The site on this target posed a problem of mixed chemistry. Aromatic and aliphatic side chains lay beside charged ones and stretches of accessible backbone, so a binder had to cover greasy surface without leaving polar groups stranded. The target was a Corynebacterium protein containing a bifunctional DNA primase/polymerase N-terminal domain, and the sequence used may represent just one domain. All structures and outcomes here were predicted by a model, and none was measured in an assay.

Target sequence: MTQTARWARADKKKPITPTGRPASSTDNSTWSRYRDVQQGAGDGYGVMLGGGLGCYDLDHCIDDGVVASWAVEFIGEIPEEIVFMERSVSGTGIHVFVEADETPGYRRGKVERYSRGRFIRVTGVRLEV

Starting minibinder, 65 residues: QRERSSLFDEAVAAEDGDPEALEEFRSSFSSARSARRFLRFFLGDDNPFFDPDSPYYYALRRFFQ

Computed backbone of the complex, before any changes:
């Protein structure tokens, strides 16, 4: 049996349930399945990281539809298995979802990496570099 | 409820039996293994793509042969 509840609706960057109550990236009783967040309260949806799913958040790396060379190089050097890459909500960043063990998050320049306890708003707009 | 095409929505439609959505979903991956990895993390494995008795299990495999 597979636990697939890692979703929440979003009010901007704040995770909420489909009915508009607060959700928490550290309380999985507040999480939903994707089918339950396709519609609902808020202006978007996202996923809770952990359980083998991590994310590199590359900020300000798409300009006028062109991915910056530093981002292409960074993605090519990611050691983890990439599950899915998408354009961020703003359209200027990239989320690189990876298979990763849970470790503390870090930030270095325009790159953040999380693998637990974090809500990431998503678009589903796949991209390749 | 398709405001814009997303891979998550395409995966749901493929799971529900839309052959056009299945083709689009399949084209986003280089192998059945990678497609199932995506599904496991984002939709779960309690669906036809993980059931060997379902035609969708073999449909996904065949497109990557």

In the starting model, the binder's first helix laid L7 and F8 against a patch around target F84, while E15 and D16 paired with target R35. From its third helix, F38, F41 and F42 covered surface that included target W7, L53, V83 and F84. Each variant was built from, and compared with, the best design so far, called the parent. Swaps always refer to binder residues.

## Variant 1: R4P/E15N/F41L

The set R4P/E15N/F41L was predicted to underperform the parent by a wide margin. Position 4, in a loop, had no lasting target contact as either residue. N15 gave up the salt bridge to target R35, and binder D9 lost its hydrogen bond to target Q38. L41 kept the backbone hydrogen bond to target R6 and contact with G52, V83 and E99, but no longer reached L53. Binder R40 gained a salt bridge to target E99, and binder F42 reached V83. With gains and losses mixed, no single swap could be blamed.

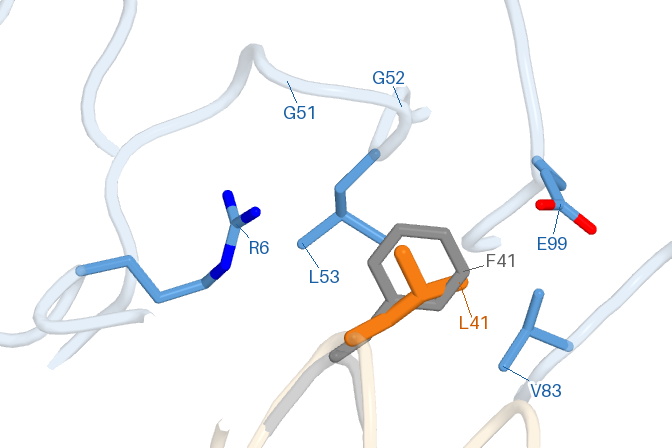
F41L near target R6, G52, L53, V83 and E99, with the old side chain in gray, the new one in orange and target residues in blue. Here and below, any dashes link polar atoms that lie close in one sampled model; a bond that most other predictions lack is treated as absent in the text.

## Variant 2: L7N/F8N

Computationally, the binder carrying L7N/F8N bound far less favorably than the parent. The model could not place it with confidence. In the parent, L7 rested on target F84, and F8 nestled among target W7, Y34, F84, V122 and G124. Asparagine is small and needs hydrogen-bond partners, so the swaps probably stripped away hydrophobic contact that held the first helix down.

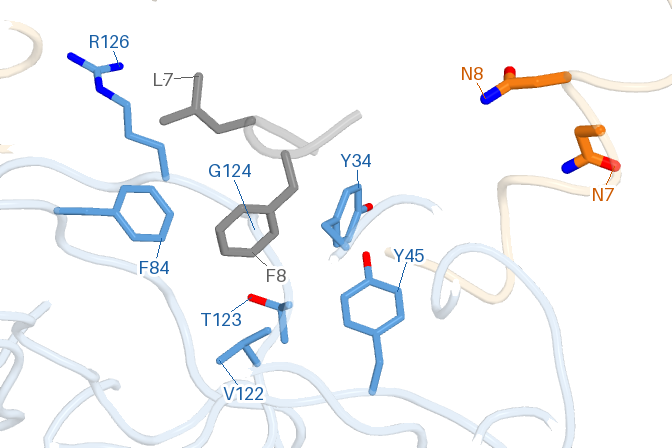
L7N/F8N laid onto the parent's pose, near target Y34, F84, V122 and G124.

## Variant 3: R37A/D45E

The modeled complex suggested that R37A/D45E left binding about the same. A37, in the third helix, still touched target V83 but lost the arginine's salt bridges to target E81 and E99. Binder R33 and R40 formed new bridges to E81 and E99, respectively, which may have made up the difference. Loop position 45 only grazed target T2 and T4 with either acid. The starting design remained the parent.

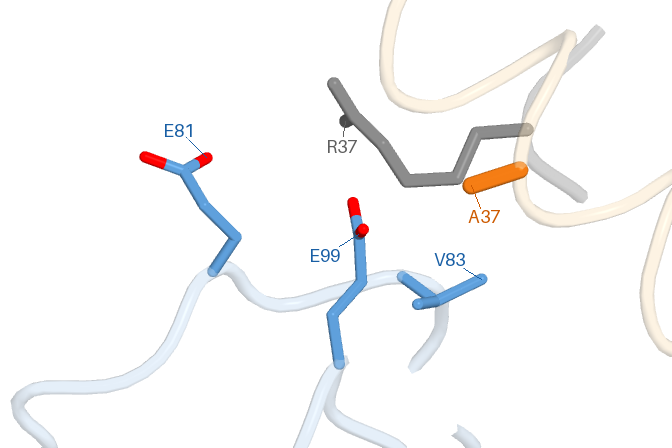
R37A beside target E81, V83 and E99.

## Variant 4: F29K/F41M/D45E

Our model suggested that F29K/F41M/D45E severely hindered recognition of the target. No reliable pose emerged. D45E had just appeared in a neutral variant, which made the other swaps likelier causes. F29 only brushed target V83, but a lysine there might have disturbed the binder's own fold. M41 put a flexible chain where a rigid ring had covered target G52, L53 and V83.

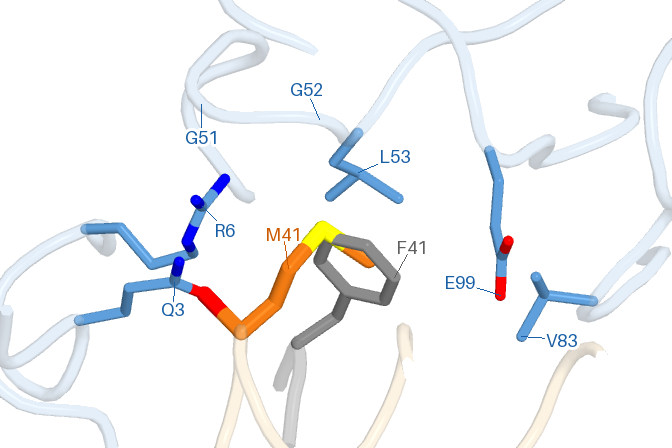
F41M near target R6, G52, L53, V83 and E99.

## Variant 5: L7Q/E15N/D45E

Predicted affinity for L7Q/E15N/D45E was badly compromised. Q7 kept both the contact with target F84 and the backbone hydrogen bond to target G124, though a polar amide is plausibly a poorer partner than leucine for an aromatic ring. E45 remained at the margin. As in variant 1, N15 lost the bridge to target R35, and binder D9 let go of target Q38.

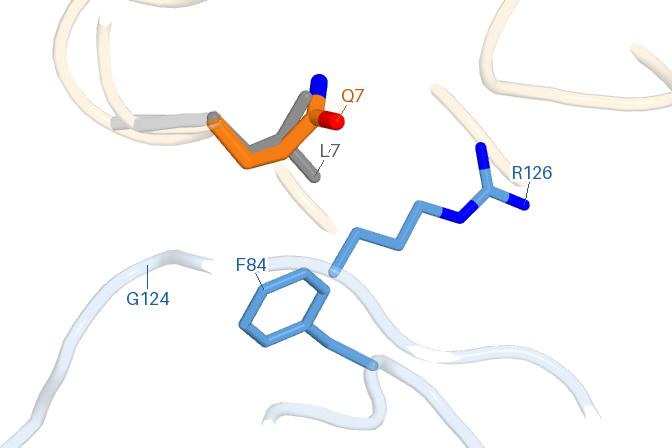
L7Q near target F84, G124 and R126.

## Variant 6: E15I/F41L

For E15I/F41L, the model expected binding to rise. L41 retained the phenylalanine's contacts, this time including target L53. Binder R40 again bridged to target E99, and binder F42 reached target V83. I15 scarcely met target R35, and binder V12 lost its contact with that residue.

This variant became the parent, and it changed the reading of earlier ones. Neither F41L nor the loss of the E15 salt bridge was enough to explain the poor prediction for variant 1. Suspicion shifted to R4P or to asparagine itself at position 15, a residue that tends to destabilize helices.

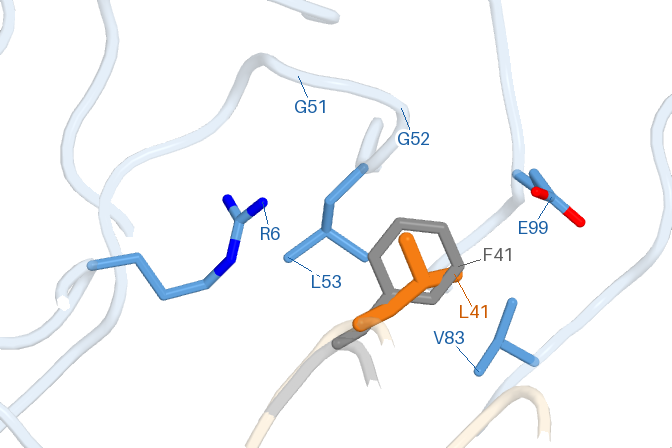
F41L among target R6, G52, L53, V83 and E99.

## Variant 7: F8Q/D16V

F8Q/D16V fell far short of the parent in predicted binding. Its position on the target was uncertain. Q8 replaced the ring that fitted between target W7, Y34 and F84, and V16 removed the remaining salt bridge to target R35. Either could have mattered, although the result echoed variant 2, which also had an amide at position 8.

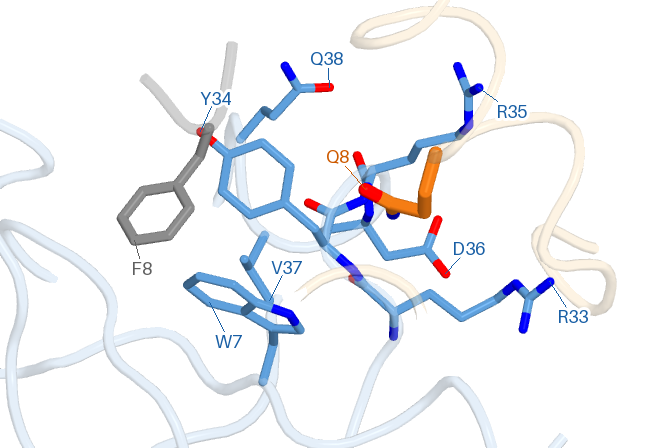
F8Q laid onto the parent's pose, near target W7, Y34, R35 and Q38.

## Variant 8: D9E/V12I/L41K

In the calculation, the binder with D9E/V12I/L41K bound much more weakly than the parent. The model settled on no trustworthy arrangement. D9 had hydrogen-bonded to target Y34 and Q38, and V12 had leaned on Y34. Their replacements kept the same chemistry but added bulk. L41K was more drastic, bringing a charge to target L53 and V83, and the cost of burying it may have outweighed any attraction to nearby E99.

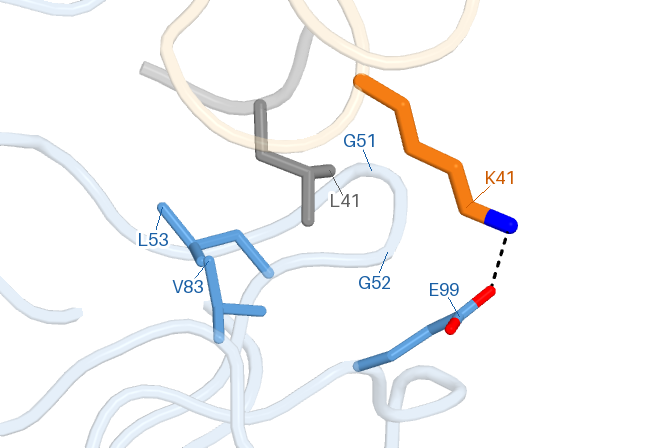
L41K near target G52, L53, V83 and E99.

## Variant 9: D9N/L43S

Modeling indicated that D9N/L43S greatly loosened binding. The complex could not be confidently defined. Both parent residues met target Y34, D9 through a hydrogen bond and L43 through nonpolar contact. Asparagine can still hydrogen-bond but lacks the charge, while serine is too small to cover a ring as leucine does. The pair probably weakened the hold on Y34 from both helices.

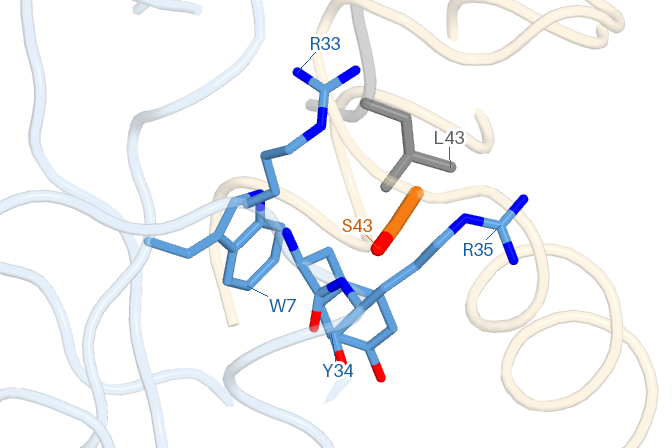
L43S laid onto the parent's pose, near target W7, R33, Y34 and R35.

## Variant 10: S6T/R40Y/L41N

According to the model, S6T/R40Y/L41N strongly impaired recognition. Again there was no dependable pose. T6 added a methyl group where serine sat against target G124, Y40 could not keep the salt bridge to target E99, and N41 brought an amide to the nonpolar L53 and V83 patch. As in variant 8, a polar residue at position 41 was a plausible but unproven cause.

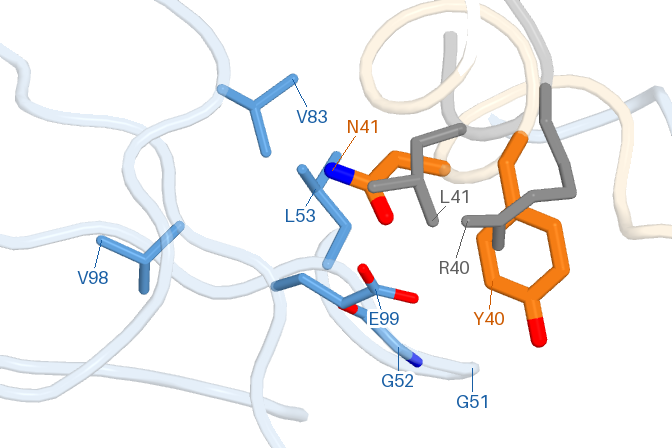
R40Y/L41N laid onto the parent's pose, near target G52, L53, V83 and E99.

## Variant 11: D9I/R37L

The computed affinity of D9I/R37L was lower than the parent's. I9 could not reproduce the hydrogen bonds to target Y34 and Q38 and hardly touched either. L37 still lay against target E81, V83 and E99 but lost the bridge to E99, while binder R33 gained one to E81. Since R37 had been removed without net cost in variant 3, D9I was the likelier culprit, although that comparison involved a different parent.

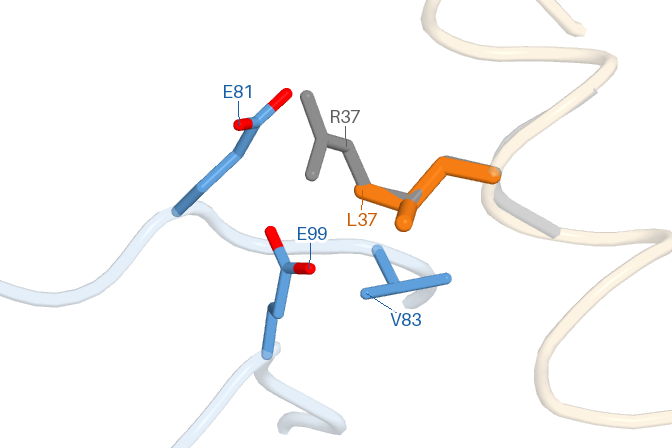
R37L beside target E81, V83 and E99.

## Variant 12: Q1L/F38M/D46Y

With Q1L/F38M/D46Y, binding was expected to fall steeply. The model found no convincing placement. Q1, at the binder's tip, had no regular partner to lose. M38 removed the ring that covered target V83 and F84, and Y46 removed a loop acid that paired with target R33. Loss of the more central ring seemed the likelier cause, but it was not tested alone.

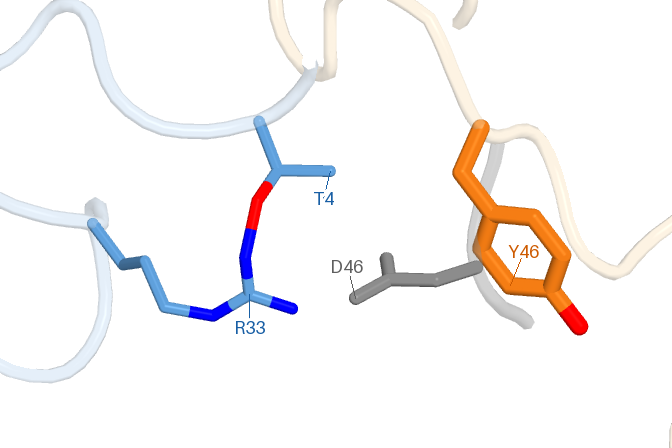
D46Y laid onto the parent's pose, near target T4 and R33.

## Variant 13: L7I/F29I

The pair L7I/F29I was predicted to underperform the parent. I7 kept the contact with target F84 and the backbone bond to G124, and it also pressed against G124. I29 lost a faint contact with target V83. Elsewhere, binder D46 reached target T2, but binder D9, S28 and L41 lost interactions with target Q38, R126 and V83, respectively. These scattered changes suggested that the differently shaped side chains had shifted how the binder sat.

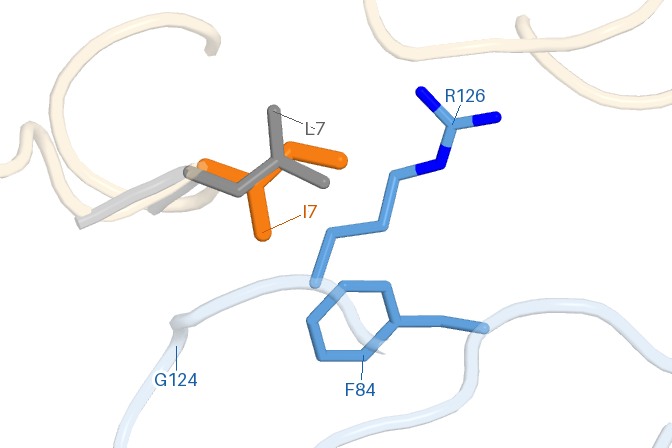
L7I near target F84, G124 and R126.

## Variant 14: D16M/S28E

Computationally, D16M/S28E compared very unfavorably with the parent. E28, in the second helix, kept the backbone hydrogen bond to target R126 and added a salt bridge to it. However, M16 abandoned target R35, and binder D9 and D46 lost their links to target Q38 and R33. An exposed salt bridge often adds little because water competes for both charges, and this one apparently did not repay the losses.

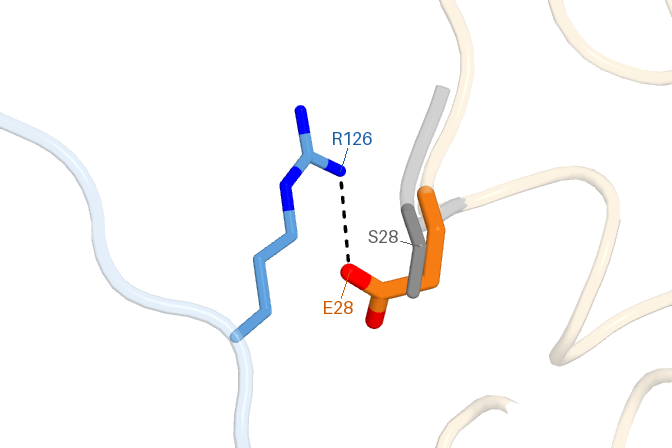
S28E beside target R126.

## Variant 15: S28A/A32F/L43F

The modeled complex suggested that S28A/A32F/L43F tightened binding. F43, in the third helix, kept the contact with target Y34, extended it to W7 and formed a backbone hydrogen bond to T4. A larger ring plausibly suited these aromatic neighbors, although its contribution was not isolated. A28 preserved the serine's interactions with target R126, and F32 had no stable target contact, so any benefit from it was probably indirect.

Binder D9 gained a backbone hydrogen bond to target Y34. Its bond to Q38 and the bridge from binder D46 to target R33 were both lost, so neither appeared essential. This variant became the parent.

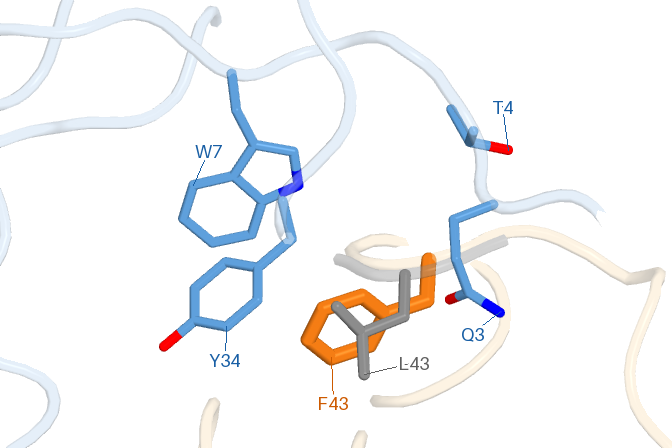
L43F near target T4, W7 and Y34.

## Variant 16: L7Q/F8I/F38Y

Our model suggested that L7Q/F8I/F38Y greatly hindered recognition. It gave no pose that could be trusted. All the swapped residues had touched target F84. Q7 introduced an amide, I8 stayed hydrophobic but lacked the ring's reach, and Y38 added a hydroxyl beside nonpolar V83 and F84. Together they probably spoiled the fit around F84.

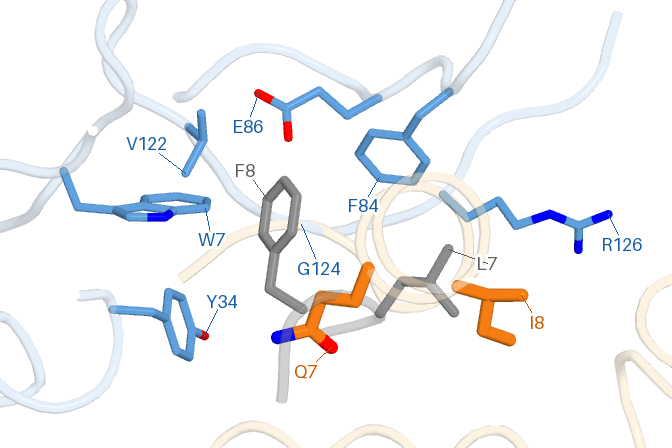
L7Q/F8I laid onto the parent's pose, near target W7, Y34, F84, V122 and G124.

## Variant 17: S6N/F43Y/F50L

Predicted affinity for S6N/F43Y/F50L was reduced. N6 traded contact with target G124 for a hydrogen bond to target Y45. Y43 still met target Y34 and the backbone of T4 but lost W7, and binder F42 lost target F84. Loop position 50 stayed clear of the target throughout. The tyrosine hydroxyl may have displaced the ring, costing more aromatic contact than the new hydrogen bond repaid.

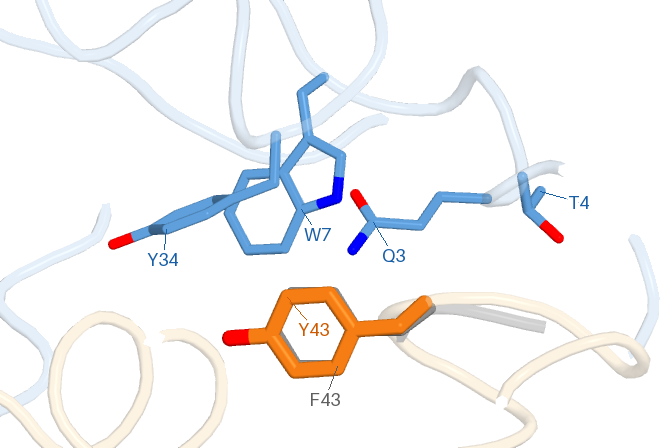
F43Y near target T4, W7 and Y34.

## What the predictions favor

The best design was variant 15, which carried E15I/S28A/A32F/F41L/L43F relative to the start. It was predicted to bind better than the starting design, with a confidently modeled interface.

Final sequence: QRERSSLFDEAVAAIDGDPEALEEFRSAFSSFRSARRFLRLFFGDDNPFFDPDSPYYYALRRFFQ

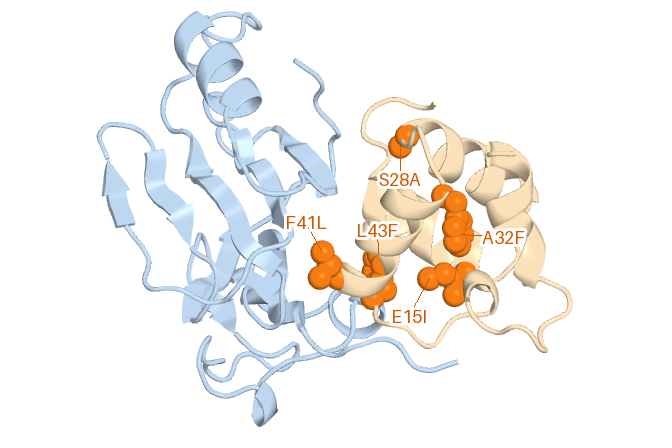
The whole final complex, with the target in pale blue, the binder in pale orange and side chains that differ from the start as orange spheres.

The predictions favored a hydrophobic center, with binder L7, F8 and F38 around target F84, leucine at position 41 beside target V83, and phenylalanine at position 43 against target W7 and Y34. Binder F42, never swapped, reached target W7, V47, L53, V83, F84 and F97. Backbone hydrogen bonds to target T4, R6, W7, G124 and R126 framed these contacts.

At the rim, the predictions favored keeping binder D9 by target Y34, D16 by target R35, small residues at positions 6 and 28, and an arginine within reach of target E81 or E99. The salt bridges from binder E15 and D46 appeared dispensable.

Because swaps always came in groups, the warnings remained inferences. Every variant that put a polar side chain at position 7, 8, 41 or 43, or replaced F8 or F38, was predicted to bind worse. The model favored keeping this center nonpolar and closely fitted, with charges left at its edge.